The target was a phage cell wall peptidase of the NlpC/P60 family from Sphingomonadales; the sequence used may be a single domain of the protein. The binder was a nanobody, and its residues are numbered sequentially along the chain shown, not by an antibody scheme.

Target sequence: MRDAIVAEARSWIGTPFHWEASVKGVGCDCKGLVAGVARALGLTEAESVFARATAYHRSIDAAYLRQGLAALFDQAEEARPGDVLLLRVGGKAQHLAILTEPGRMIHTYGKGPKCVVEVPMGAIWCAAIDSSWAWRTHNVD

Starting binder sequence: EVQLVESGGGVVQPGGSLRLSCVASRIIVSRRLMAWYRQTPGNQRDWLATITPVGRLYYADSVKGRFTVSRDNAKNTVYLQMNSLRPEDTALYYCRDDFREYWGQGTLVTVSS

Every structure and every outcome described here was computed, not measured, so the verdicts on binding are predictions throughout.

The first trial paired two mutations in CDR3, D98W and R100K. Introducing them into the starting design, the first incumbent, was predicted to lower binding to the target severely. In the incumbent, the side chain of Asp98 hydrogen-bonded to the backbone of the target's Met1 and also lay against that residue, while Arg100 only grazed the target's Asn139, Val140 and Asp141. The variant gave no placement that could be trusted, so its new contacts cannot be described. Replacing a small, charged residue with a large aromatic one may have cost the Met1 contact, but the pair does not show which mutation did the harm. The incumbent was kept.

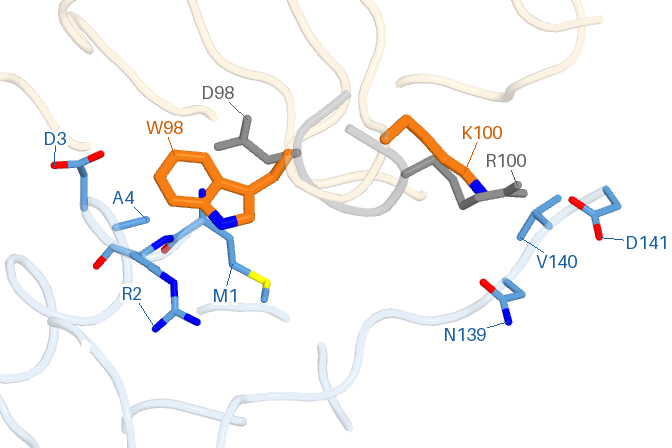
D98W and R100K, with the variant laid onto the earlier design's pose: old side chains in gray, new ones in orange, and target residues, including Met1, Asn139 and Asp141, in blue. The close-ups each come from a single predicted structure, whose polar contacts are dashed; only those that persist from model to model count as bonds in the text.

In the second trial a change was made to the binder at two sites: Y58G in CDR2 and F99T in CDR3. The predicted outcome for binding was a steep decline. Tyr58 had rested against the target's Ala4, Ala7 and Glu8, with a hydrogen bond to Glu8. Phe99 had covered Met1, Leu43 and Thr137, and its backbone had hydrogen-bonded to Thr137. No reliable pose emerged for the variant. Both mutations removed an aromatic side chain, and the loss of buried surface is a plausible reason, though the two effects cannot be separated. The incumbent stood.

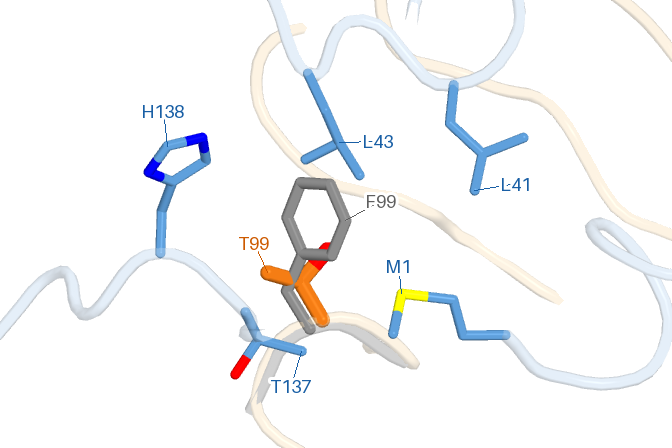
F99T, with the variant laid onto the earlier design's pose, beside the target's Met1, Leu41, Leu43, Thr137 and His138.

The third trial combined L33I in CDR1 with D98T in CDR3. Together they were likely a serious setback for binding, according to the prediction. Leu33 had sat against the target's Met1 and Leu41, and Asp98 had held the backbone of Met1 through its side chain. The model could not place the variant with confidence. Isoleucine is close to leucine in size and greasiness, whereas threonine lacks aspartate's negative charge, so the second mutation is the likelier culprit; the pair alone cannot prove it. Neither was carried forward.

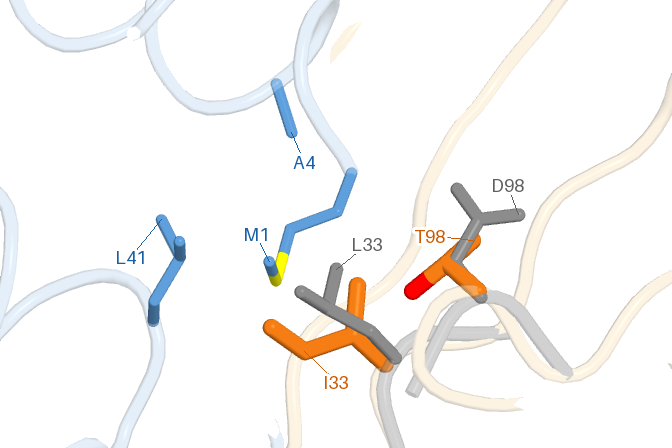
L33I and D98T, with the variant laid onto the earlier design's pose, near the target's Met1, Ala4 and Leu41.

The fourth trial made a single mutation in CDR3, D98N. The annotation for the binder was that this made it bind the target much worse, again as a prediction. Asparagine is almost the same size as aspartate and can still form hydrogen bonds, but it carries no charge. Even so, the model no longer found a dependable pose, and the contact with the backbone of Met1 could not be confirmed. Because nothing else was altered, the missing negative charge is the most natural explanation. The starting design remained the incumbent.

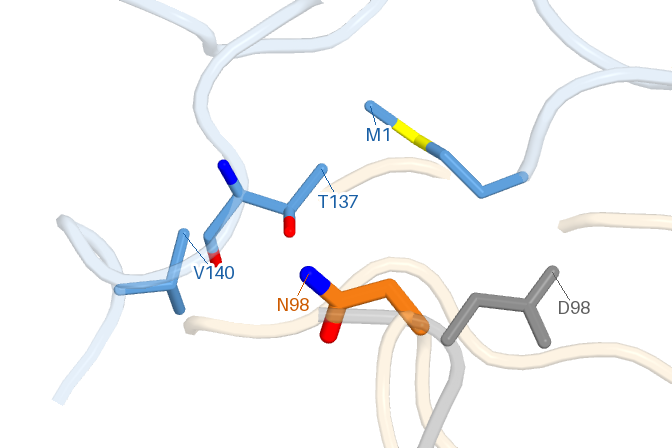
D98N, shown with the target's Met1, Thr137 and Val140.

The fifth trial tested R100Y, also alone in CDR3. Introducing it was predicted to lower binding to the target by a wide margin. Arg100 had made only marginal contact with the target's Asn139, Val140 and Asp141, so the old contacts do not explain so large an effect. The variant's own contacts were no help, since its pose was unreliable. Tyrosine replaces a flexible, positively charged chain with a rigid, neutral ring, and either difference might have been unwelcome beside the acidic Asp141. The mutation was dropped.

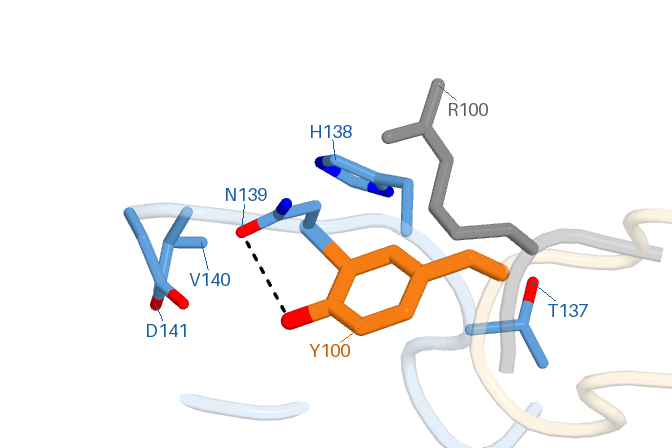
R100Y, shown with the target's Thr137, His138, Asn139, Val140 and Asp141.

In the sixth trial a change was made to the binder in two loops: L33I in CDR1 and Y58L in CDR2. The predicted outcome for binding was an improvement. Ile33 kept its predecessor's contacts with the target's Met1 and Leu41. Leu58 still lay against Ala4, Ala7 and Glu8, but the hydrogen bond that Tyr58 had made to Glu8 was gone, as was the one between the backbone of Phe99 and Thr137. The gain therefore came despite two lost hydrogen bonds. A compact, greasy side chain may suit the alanines better than a tyrosine, but the credit belongs to the pair. Both mutations were carried forward in a new incumbent.

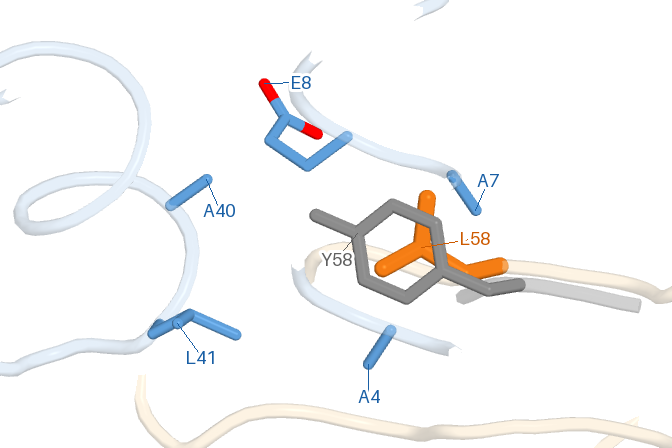
Y58L, shown with the target's Ala4, Ala7, Glu8, Ala40 and Leu41.

The seventh trial made one mutation in CDR2, R56H. It was likely a severe setback, by the model's reckoning. In the incumbent, Arg56 formed a salt bridge with the target's Glu8 and lay against Ala40, although the positively charged Lys24 was close by. With histidine the pose could no longer be trusted. Histidine is shorter than arginine and often uncharged, so a weakened attraction to Glu8 is a reasonable inference. Arg56 was retained.

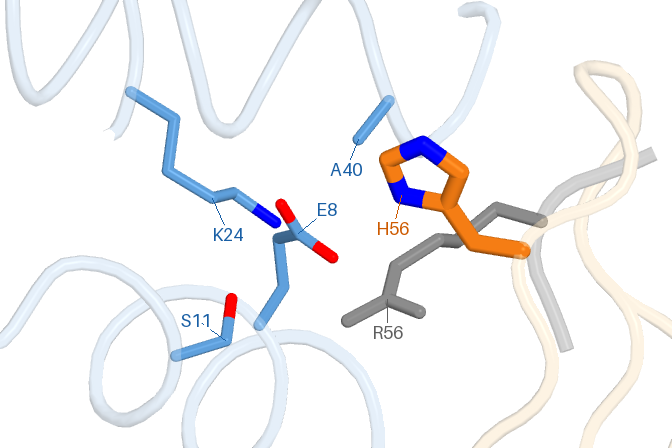
R56H, shown with the target's Glu8, Ser11, Lys24 and Ala40.

The eighth trial joined T52I in CDR2 to F99W in CDR3. The annotation was that they made the binder bind the target far worse, as predicted. The side chain of Thr52 had hydrogen-bonded to the backbone of the target's Ala40 while touching Ala40 and Leu41. Phe99, in the incumbent's pose, had covered Met1, Leu43, Arg136, Thr137 and Asn139. No convincing pose was found for the variant. Isoleucine cannot make the hydrogen bond that threonine made, and tryptophan is bulkier than phenylalanine; either could have contributed. The incumbent was unchanged.

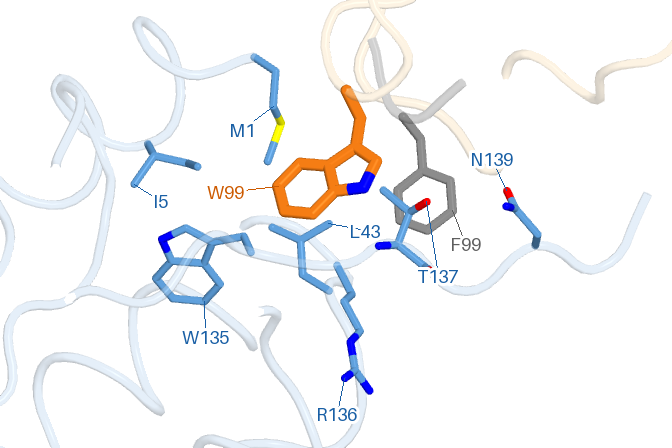
F99W, shown with target residues including Met1, Leu43, Arg136, Thr137 and Asn139.

The ninth trial combined V54F in CDR2 with R96W in CDR3. Introducing them was predicted to lower binding to the target, by a plain rather than a drastic margin. Val54 had rested on the target's Ala40, and Arg96 had scarcely met Met1. In the variant the binder sat differently: Phe54 had no lasting contact, while Trp96 lay against Pro113 and Val119, away from the original site. Two large aromatic residues may have favored this other placement, but the trial cannot say which mattered more. Neither was kept.

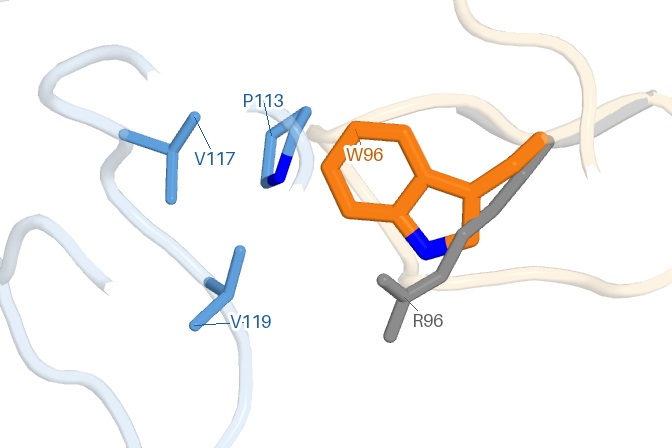
R96W, with the old binder laid onto the new pose, near the target's Pro113, Val117 and Val119.

In the tenth trial a single change was made to the binder in CDR2: P53I. The predicted outcome for binding was a large improvement. Pro53 had made only slight contact with the target's Leu41. Ile53 formed a backbone-to-backbone hydrogen bond with Leu41 and lay against Gly42. Proline has no backbone N–H to offer, and its ring restricts the chain, so relief from those limits probably helped, along with the added greasy contact. P53I joined L33I and Y58L in the incumbent.

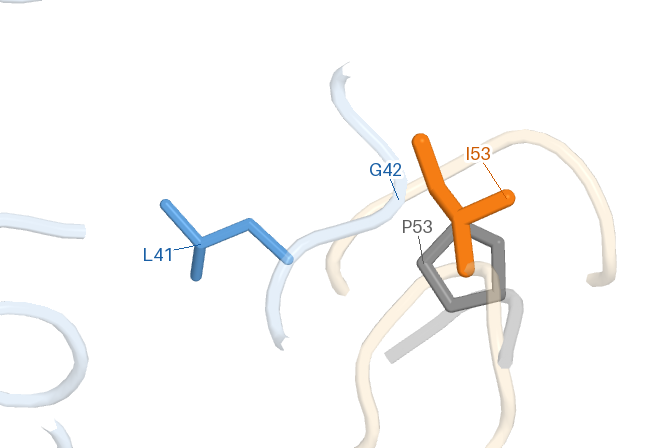
P53I, shown with the target's Leu41 and Gly42.

The eleventh trial made the single mutation T52Y in CDR2. It was likely a major setback, according to the prediction. Thr52 had used its side chain to hydrogen-bond to the backbone of the target's Ala40, and it also touched Ala40 and Leu41. The variant had no trustworthy pose. Tyrosine keeps a hydroxyl group but is far larger, so crowding is the likelier reason than any lack of polarity. Threonine stayed in place.

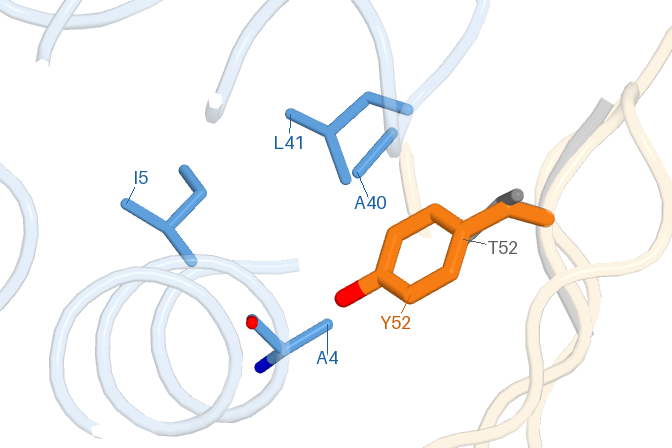
T52Y, with the variant laid onto the earlier design's pose, near the target's Ala4, Ile5, Ala40 and Leu41.

The twelfth trial paired R32Y in CDR1 with R56V in CDR2. The annotation was that the pair made the binder bind the target much worse, in the model's estimate. Arg32 had no steady contact with the target, whereas Arg56 held its salt bridge with Glu8 and lay against Ala40. The new pose was too uncertain to read. Valine cannot replace arginine's charge, which makes the loss at position 56 a likely cause, though a contribution from Tyr32 cannot be excluded. The incumbent survived.

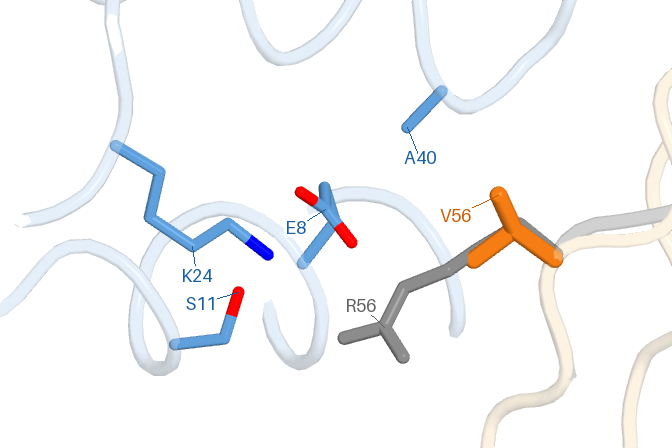
R56V, with the variant laid onto the earlier design's pose, near the target's Glu8, Ser11, Lys24 and Ala40.

The thirteenth trial combined R31K in CDR1 with I53Q in CDR2. Introducing them was predicted to lower binding to the target sharply. Residue 31 had no steady contact either before or after. At position 53, the backbone-to-backbone hydrogen bond with Leu41 gave way to one from the glutamine side chain to the backbone of Leu41, and the contact with Gly42 disappeared. Exchanging a greasy side chain for a polar, flexible one probably suited this spot poorly, although R31K was not tested separately. Ile53 was kept.

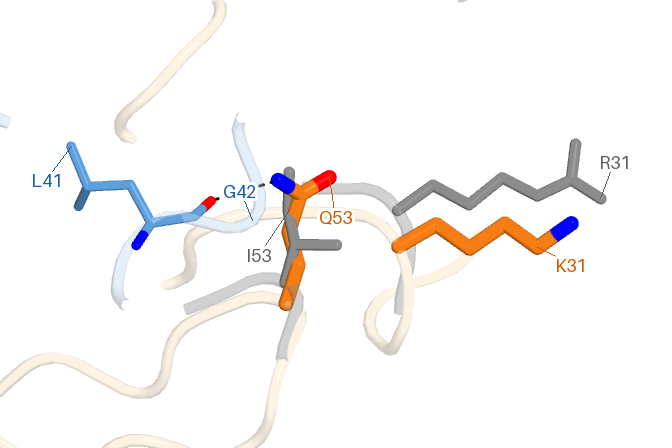
I53Q and R31K, shown with the target's Leu41 and Gly42.

In the fourteenth trial one change was made to the binder in CDR3: R100K. The predicted outcome for binding was essentially no change. By this stage Arg100 formed a salt bridge with the target's Asp141, yet Lys100 made no steady contact at all. The salt bridge therefore seems to have added little to the prediction. Lysine preserves the positive charge, which may be enough here. With nothing gained, the incumbent kept its arginine.

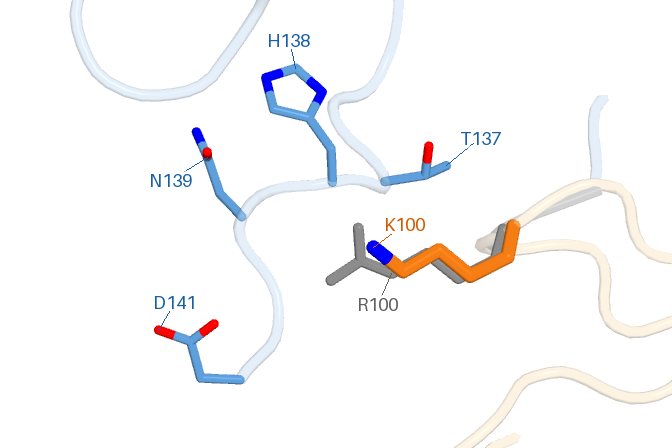
R100K, shown with the target's Thr137, His138, Asn139 and Asp141.

The fifteenth trial paired R56I in CDR2 with R100N in CDR3. Together they were likely a severe setback, as predicted. Ile56 still touched the target's Ala40 but had no salt bridge with Glu8. Asn100 no longer paired with Asp141 and only brushed Asn139. Each mutation removed a positive charge facing an acidic target residue, a sensible reason for the decline, but the trial does not divide the blame. Both arginines remained.

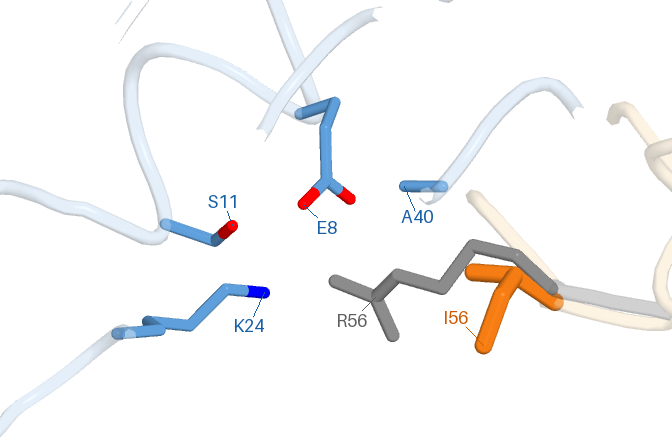
R56I, shown with the target's Glu8, Ser11, Lys24 and Ala40.

The sixteenth trial joined R32M in CDR1 to T52Y in CDR2. The annotation was that this made the binder bind the target far worse, by prediction. Arg32 had made no steady contact, while Thr52 still hydrogen-bonded through its side chain to the backbone of Ala40. The variant could not be placed reliably. Tyrosine's bulk at position 52 is again a plausible reason, and this result leaves the effect of R32M itself unknown. Neither mutation was adopted.

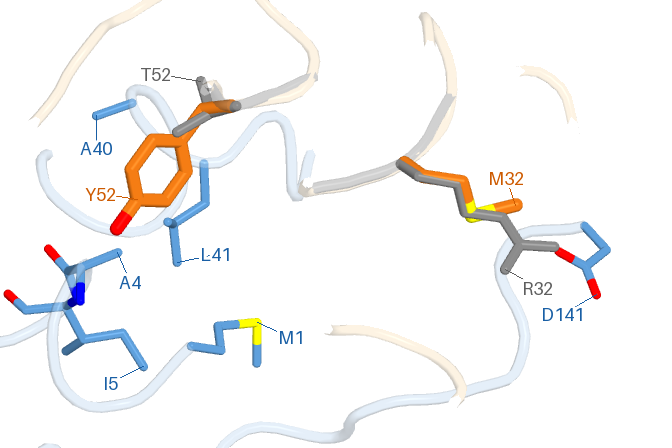
T52Y and R32M, with the variant laid onto the earlier design's pose, near target residues including Met1, Ala4, Ala40, Leu41 and Asp141.

The seventeenth trial combined R32M in CDR1 with F99R in CDR3. Introducing them was predicted to raise binding to the target by a plain margin. Phe99 had covered Met1, Leu43, Thr137 and His138. Arg99 still lay against Met1 and Leu43, and its side chain formed a salt bridge with Glu45 and a hydrogen bond to the backbone of Arg136. A backbone-to-backbone hydrogen bond with His138 appeared as well, while Ile33 lost its contact with Met1. Arginine's charge and length probably suited Glu45. Residue 32 made no steady contact in either form, but the gain still belongs to the pair. Both mutations entered the new incumbent.

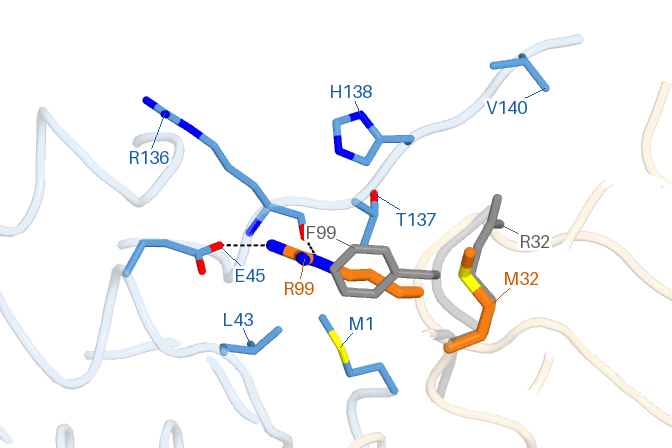
F99R and R32M, shown with target residues including Met1, Leu43, Glu45, Arg136 and His138.

In the eighteenth trial a single change was made to the binder in CDR2: L58A. The predicted outcome for binding was a steep decline. Leu58 had lain against the target's Ala4, Ala7 and Glu8; Ala58 only skimmed Ala7. The smaller side chain probably left part of this surface uncovered. Leucine was retained.

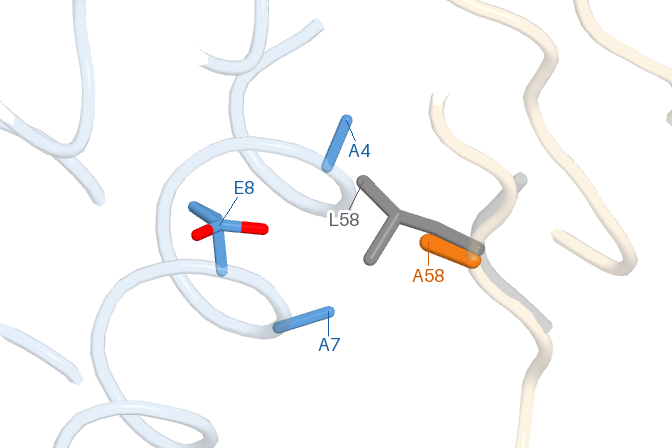
L58A, shown with the target's Ala4, Ala7 and Glu8.

The best design was therefore the incumbent from the seventeenth trial, carrying R32M, L33I, P53I, Y58L and F99R. It was predicted to bind far better than the starting design, with a confidently modelled interface.

Final binder sequence: EVQLVESGGGVVQPGGSLRLSCVASRIIVSRMIMAWYRQTPGNQRDWLATITIVGRLLYADSVKGRFTVSRDNAKNTVYLQMNSLRPEDTALYYCRDDRREYWGQGTLVTVSS

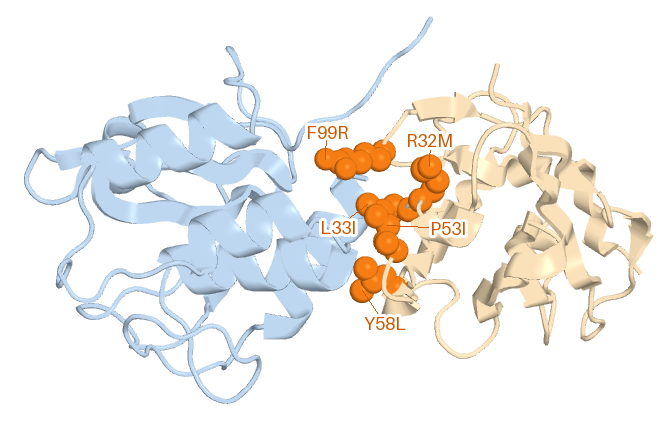
The whole final complex, with the target in pale blue, the binder in pale orange, and the side chains that differ from the start as orange spheres.

Taken together, the predictions favor a binder that meets this target with small or greasy side chains over its alanine- and leucine-lined surface and with well-placed charges around it. In CDR2, position 58 favored leucine, which covers Ala4, Ala7 and Glu8. Alanine was clearly too small in a test of its own, while leucine's advantage over tyrosine was seen only alongside L33I. Position 53 favored isoleucine, which gained strongly over proline by itself; glutamine fared badly, though in company with R31K. Position 52 favored threonine, small and able to hydrogen-bond to the backbone of Ala40. Tyrosine failed there both alone and in a pair, and isoleucine failed in a pair.

The charged positions were just as demanding. Arg56, facing Glu8, is best kept: histidine failed alone, and valine and isoleucine failed in pairs. Asp98, at the backbone of Met1, is also best kept, since even the closely similar asparagine was predicted to be much worse. At position 99, arginine is the favored choice for reaching Glu45 while still covering Met1 and Leu43, with the caution that it arrived together with R32M. Position 100 tolerated lysine in place of arginine but not tyrosine, which suggests keeping a positive charge there.

Other positions allow weaker conclusions. Isoleucine at position 33 was compatible with the best design, but its own effect was never isolated. Large aromatic residues at positions 54 and 96, tried together, were predicted to shift the binder and weaken binding, so adding both is best avoided. Trp47 and Thr50 touched Asp3, Ala4 and Ala7 in the final model but were never varied, so the safest course is to leave them alone until they are tested.